Student: Which surface does the binder cover on this tetratricopeptide repeat-containing protein from Myroides marinus? The binder is an antibody Fv, and these are the sequences.

Target: MSIECIRHIENSCEIKQRLALEQESQNNYTVAINYYLEALGRIELLCSSYNAYIELGPSLYIQYIETSLKLAKLYKKEDHYDKYHAVIHKIKSFIINLKSTLNNNKTILNQLNSITEKIN

Starting Fv: VH: QVQLQESGPGLVAPSQSLSITCTVSGFSLSKRSVNWVRQPPGKGLEWLGMILSSGRTFYNSALKSRLSISKDNSKSQVFLKMNSLHTDDTARYYCARGLGTRGMYWGQGTTLTVSS VL: DIVLTQSPASLSASVGETVTITCRASGNIDDELAWYQQKQGKSPQLLVYYADSLADGVPSRFSGSGSGTQYSLKINSLQPEDFGSYYCQHSYSYPWTFGGGTKLEIK

Tutor: A mostly helical patch: Lys73, Lys76 and Lys77, a loop bearing Asp79, then Tyr81, Asp82 and His85. Antibody residues are labelled heavy or light and numbered sequentially along each chain; unlabelled ones are the target's. Every structure and outcome here is computed, not measured.

Student: Taking that Fv as the template, what about lysine in place of heavy Arg32 and Leu52, and phenylalanine in place of light Tyr92?

Tutor: Predicted binding is greatly reduced. Originally, heavy Arg32 rests against Asp79, heavy Leu52 against Tyr81 and Asp82, and light Tyr92's backbone hydrogen-bonds to Lys76. The variant has no reliable pose to show which mutation matters.

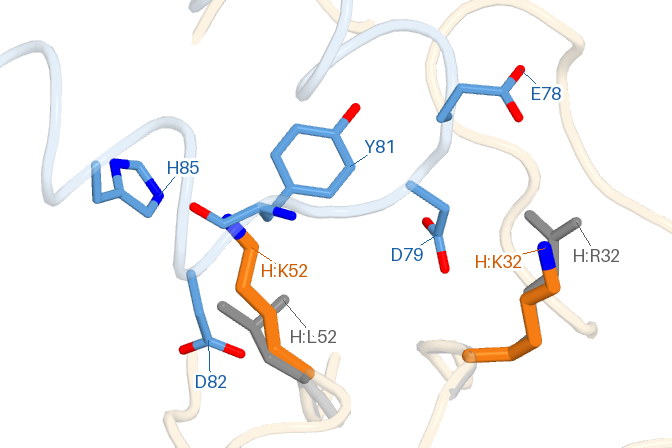
Heavy Lys32 and Lys52, overlaid on the earlier pose near Asp79, Tyr81 and Asp82, with old side chains gray, new ones orange and target residues blue. Only one of the repeated predictions is pictured each time, with dashes for its possible hydrogen bonds; the text counts only contacts that most of the models share.

Student: Next come arginine in place of heavy Ser54, lysine of heavy Gly98, serine of heavy Gly100, and threonine of light Tyr94.

Tutor: That scores far below the template, with its placement uncertain. The mutations put at risk hydrogen bonds from heavy Ser54 to Asp82, heavy Gly100's backbone to Asp79, and light Tyr94 to His85.

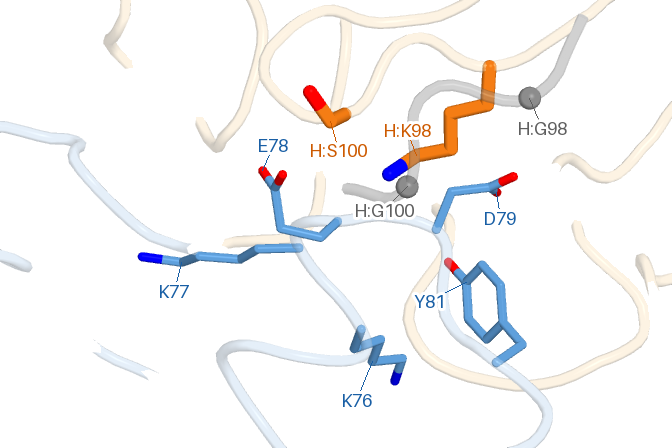
Heavy Ser100 and Lys98, overlaid on the earlier pose near Asp79 and Tyr81.

Student: And leucine in place of heavy Phe58, methionine of heavy Arg102, and asparagine of light Ser91?

Tutor: They are expected to reduce affinity sharply. No dependable complex emerges, but the ring lying against His85 and the charge pairing with Glu78 are both removed.

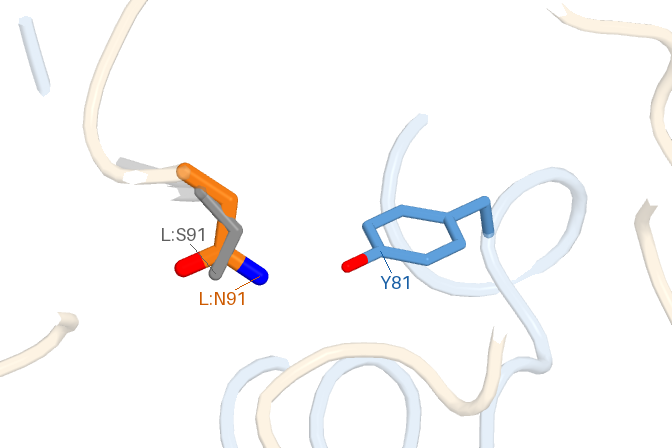
Light Asn91, overlaid on the earlier pose near Tyr81.

Student: What about just tyrosine in place of heavy Leu52?

Tutor: It is far inferior by the score. Leucine fits against Tyr81 and Asp82, where a larger, rigid ring may lack room, though the variant's pose is too uncertain to confirm that.

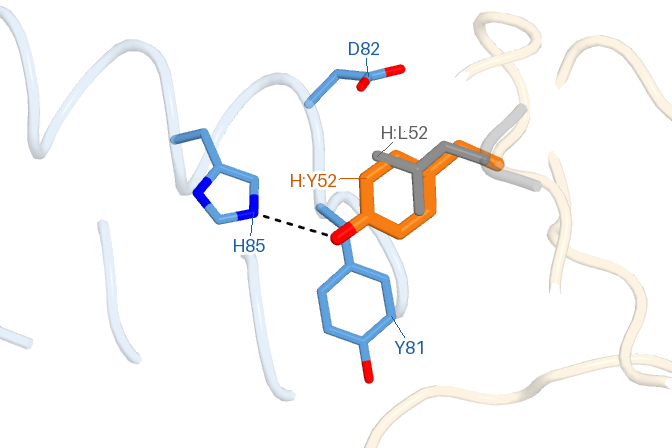
Heavy Tyr52 in place of leucine, with Tyr81, Asp82 and His85.

Student: Glycine in place of heavy Ser53, valine of heavy Ser54, and proline of heavy Arg56?

Tutor: These are predicted to diminish binding greatly, and the pose is unresolved. Both serines hydrogen-bond to Asp82, and neither replacement offers the carboxylate a hydroxyl. Proline may also distort the loop.

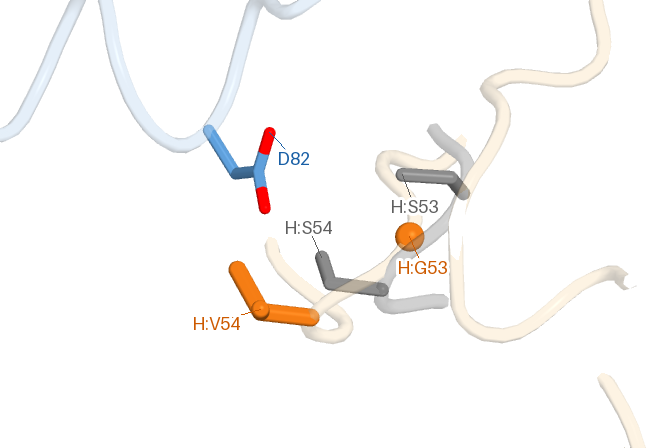
Heavy Gly53 and Val54, with Asp82.

Student: How does glutamine in place of light Glu32 fare?

Tutor: Predicted binding is reduced. Glutamate packs against Lys76 and forms a salt bridge; glutamine keeps only a hydrogen bond. Their shapes are similar, so the charge probably matters.

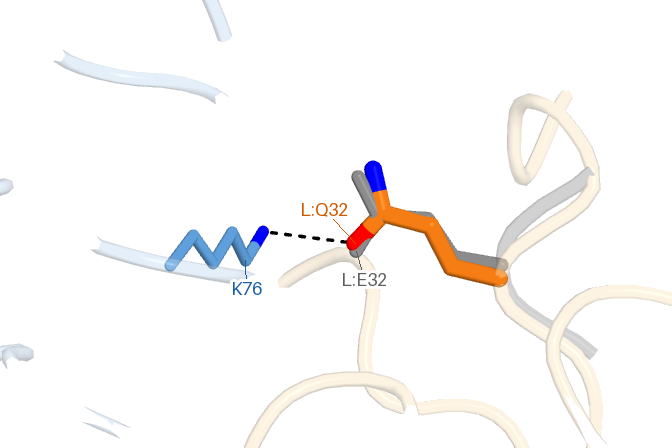
Light Gln32 in place of glutamate, with Lys76.

Student: Now histidine in place of heavy Arg32, Ser54 and Gly100, with tyrosine in place of heavy Leu52?

Tutor: The combination scores far lower. It puts rings where the template meets Asp79, Tyr81 and Asp82, and yields no trustworthy pose. The tyrosine does badly alone, so the histidines cannot be judged.

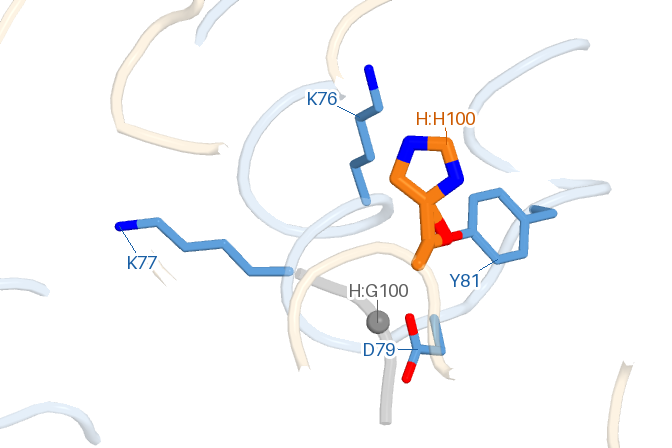
Heavy His100 in place of glycine, with Lys76, Lys77, Asp79 and Tyr81.

Student: And threonine in place of heavy Ser54?

Tutor: It is expected to reduce affinity. Threonine still hydrogen-bonds to Asp82 and packs against it, but serine's backbone bond disappears, as does heavy Phe58's contact with His85. The extra methyl may displace the loop.

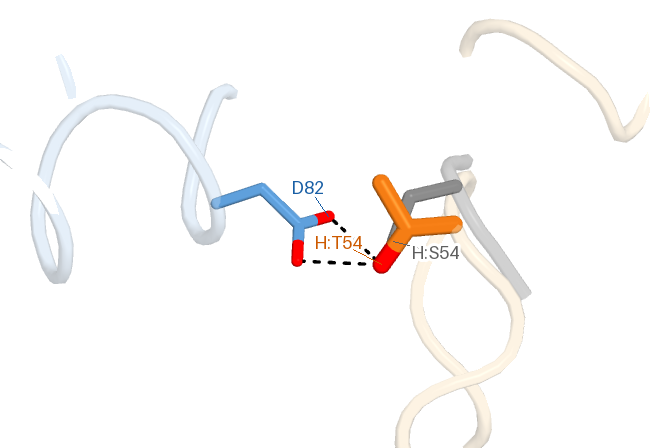
Heavy Thr54 in place of serine, with Asp82.

Student: What of arginine in place of heavy Gly100, tryptophan of light Asp30, and histidine of light Ser91 and Tyr94?

Tutor: That step is far inferior by the score, with no credible placement. Arginine brings bulk and positive charge near the target's lysines, and the tyrosine holding His85 is gone, but the cause remains open.

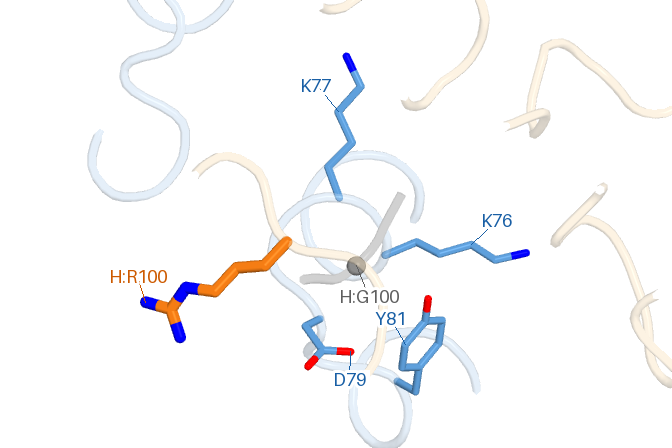
Heavy Arg100 in place of glycine, with Lys76, Lys77, Asp79 and Tyr81.

Student: Threonine in place of heavy Ser33?

Tutor: This is predicted to boost binding, and becomes the template. Threonine keeps serine's side-chain and backbone hydrogen bonds to Asp79 and adds packing against Asp79 and Tyr81, plausibly through its methyl. Heavy Ser53 also gains a backbone bond to Asp82.

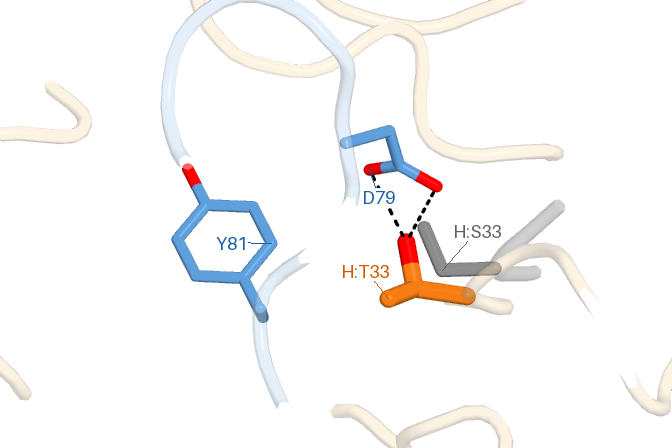
Heavy Thr33 in place of serine, with Asp79 and Tyr81.

Student: Then threonine in place of heavy Ser53, leucine of heavy Thr101, and asparagine of light Ser53 and Ser93?

Tutor: Predicted binding is improved, and all four enter the template. Heavy Leu101 keeps threonine's packing on Lys76 and Lys77, reaches Lys73, and bonds backbone to backbone with Lys76. Lysine's long hydrocarbon stem could suit leucine. Heavy Thr53 preserves the Asp82 bonds, while neither asparagine makes steady contact. Light Glu32 gains a salt bridge to Lys73, though heavy Thr33 leaves Tyr81. No mutation can be credited alone.

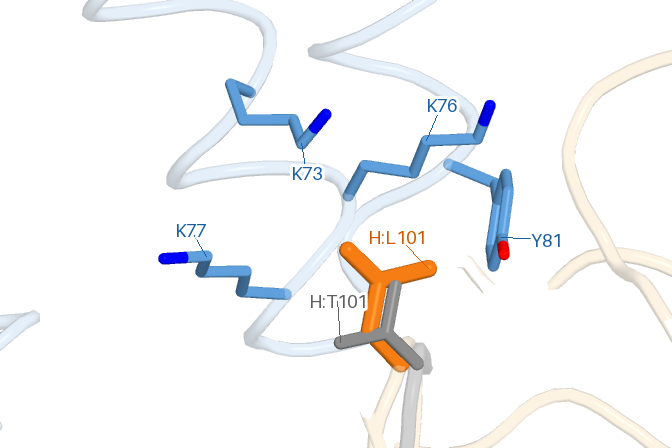
Heavy Leu101 in place of threonine, with Lys73, Lys76, Lys77 and Tyr81.

Student: What about valine in place of heavy Leu101, glutamine of light Tyr92, and methionine of light Tyr94?

Tutor: They score below the template. The shorter valine touches only Lys77. Glutamine keeps the backbone bond to Lys76 but loses tyrosine's bond to Lys118, and methionine trades His85 for Tyr81. Any of these could contribute.

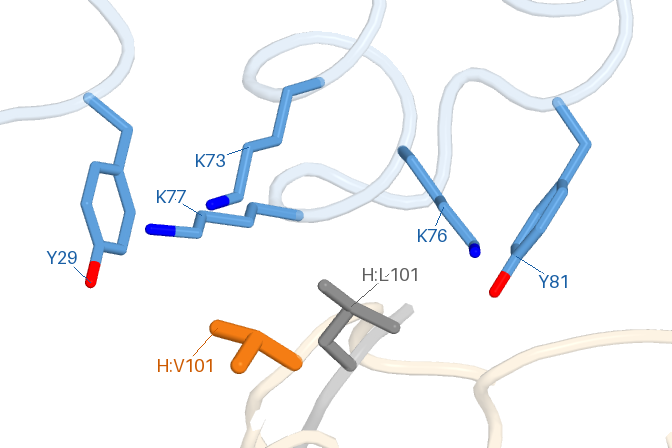
Heavy Val101 in place of leucine, with Lys73, Lys76 and Lys77.

Student: Glycine in place of heavy Ser54, threonine of light Asp30, and aspartate of light Ser91?

Tutor: Together they are expected to reduce affinity greatly. Glycine retains only the backbone bond to Asp82, and heavy Thr53 loses its own backbone bond there. Light Asp30's salt bridge to Lys73 gives way to a backbone hydrogen bond. Light Asp91 merely keeps serine's backbone bond to Lys76.

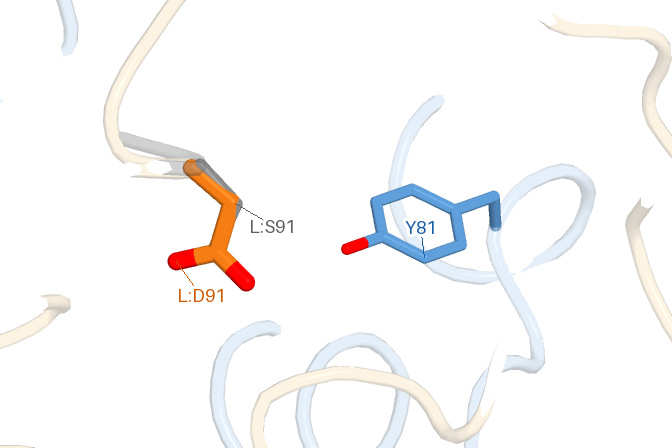
Light Asp91 in place of serine, with Tyr81.

Student: And threonine in place of heavy Ser30?

Tutor: Predicted binding is essentially unchanged, so the template stays. Neither residue steadily touches the target, although heavy Thr33 regains Tyr81.

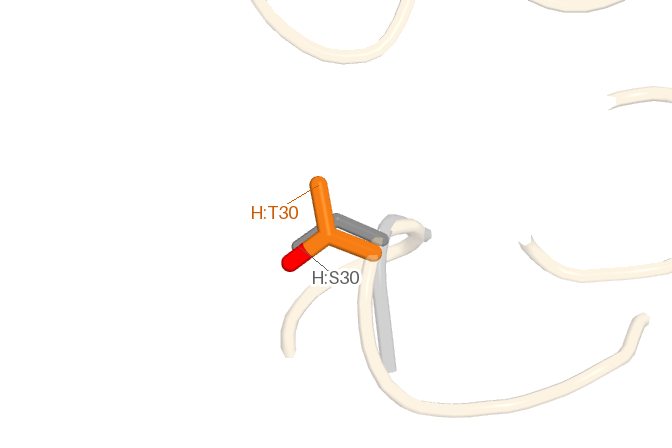
Heavy Thr30 in place of serine, with no target residue close enough to draw.

Student: Suppose threonine in place of heavy Ser30 comes with threonine in place of heavy Met104 and phenylalanine in place of light Trp96?

Tutor: That is superior by the score, and all three carry forward. Phenylalanine packs on Tyr81 as tryptophan does, and neither threonine makes steady contact. Heavy Thr33 regains Tyr81 and heavy Leu101 shifts from Lys76 to Asp79, while heavy Gly100's bond to Asp79 and light Glu32's bridge to Lys73 vanish. These exchanges don't clearly explain the gain. Heavy Thr30 is neutral alone, which points toward the other mutations.

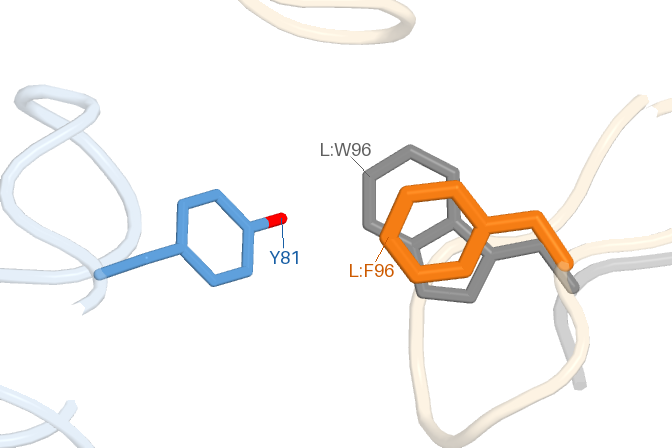
Light Phe96 in place of tryptophan, with Tyr81.

Student: Serine in place of light Tyr94?

Tutor: It is predicted to diminish binding and is not kept. Tyrosine packs against His85 and hydrogen-bonds to it; serine has a hydroxyl too, but apparently lacks the reach. Heavy Thr33 also loses Tyr81.

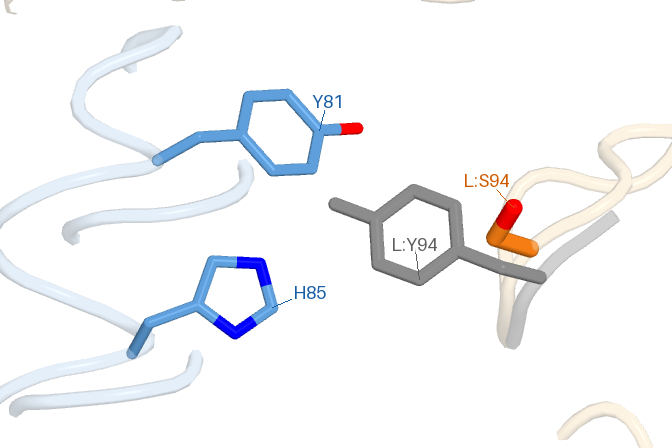
Light Ser94 in place of tyrosine, with Tyr81 and His85.

Student: Which design is best overall?

Tutor: The template with heavy Thr30, Thr33, Thr53, Leu101 and Thr104, and light Asn53, Asn93 and Phe96. It scores far above the start, with a confidently modelled interface.

Final Fv: VH: QVQLQESGPGLVAPSQSLSITCTVSGFSLTKRTVNWVRQPPGKGLEWLGMILTSGRTFYNSALKSRLSISKDNSKSQVFLKMNSLHTDDTARYYCARGLGLRGTYWGQGTTLTVSS VL: DIVLTQSPASLSASVGETVTITCRASGNIDDELAWYQQKQGKSPQLLVYYADNLADGVPSRFSGSGSGTQYSLKINSLQPEDFGSYYCQHSYNYPFTFGGGTKLEIK

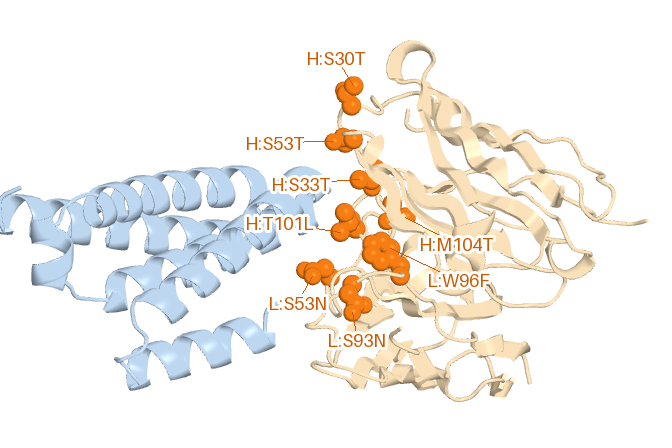
The final complex, with the target pale blue, the binder pale orange and the mutated side chains as orange spheres.

Student: So what does this target want?

Tutor: The predictions favor small hydroxyl side chains at its aspartates: heavy Thr33 at Asp79, and heavy Thr53 and Ser54 at Asp82. For the lysines, they favor acidic light Asp30 and Glu32 at Lys73 and Lys76, with greasy heavy Leu101 along Lys77. Tyr81 takes hydrophobic packing from heavy Met50, heavy Leu52 and light Phe96, while His85 takes the rings of heavy Phe58 and light Tyr94.

The single mutations argue against tyrosine at heavy 52, branching at heavy 54, neutralizing light Glu32 and shrinking light Tyr94. Enlarging heavy Gly100 also looks risky, though that evidence comes only from combined mutations.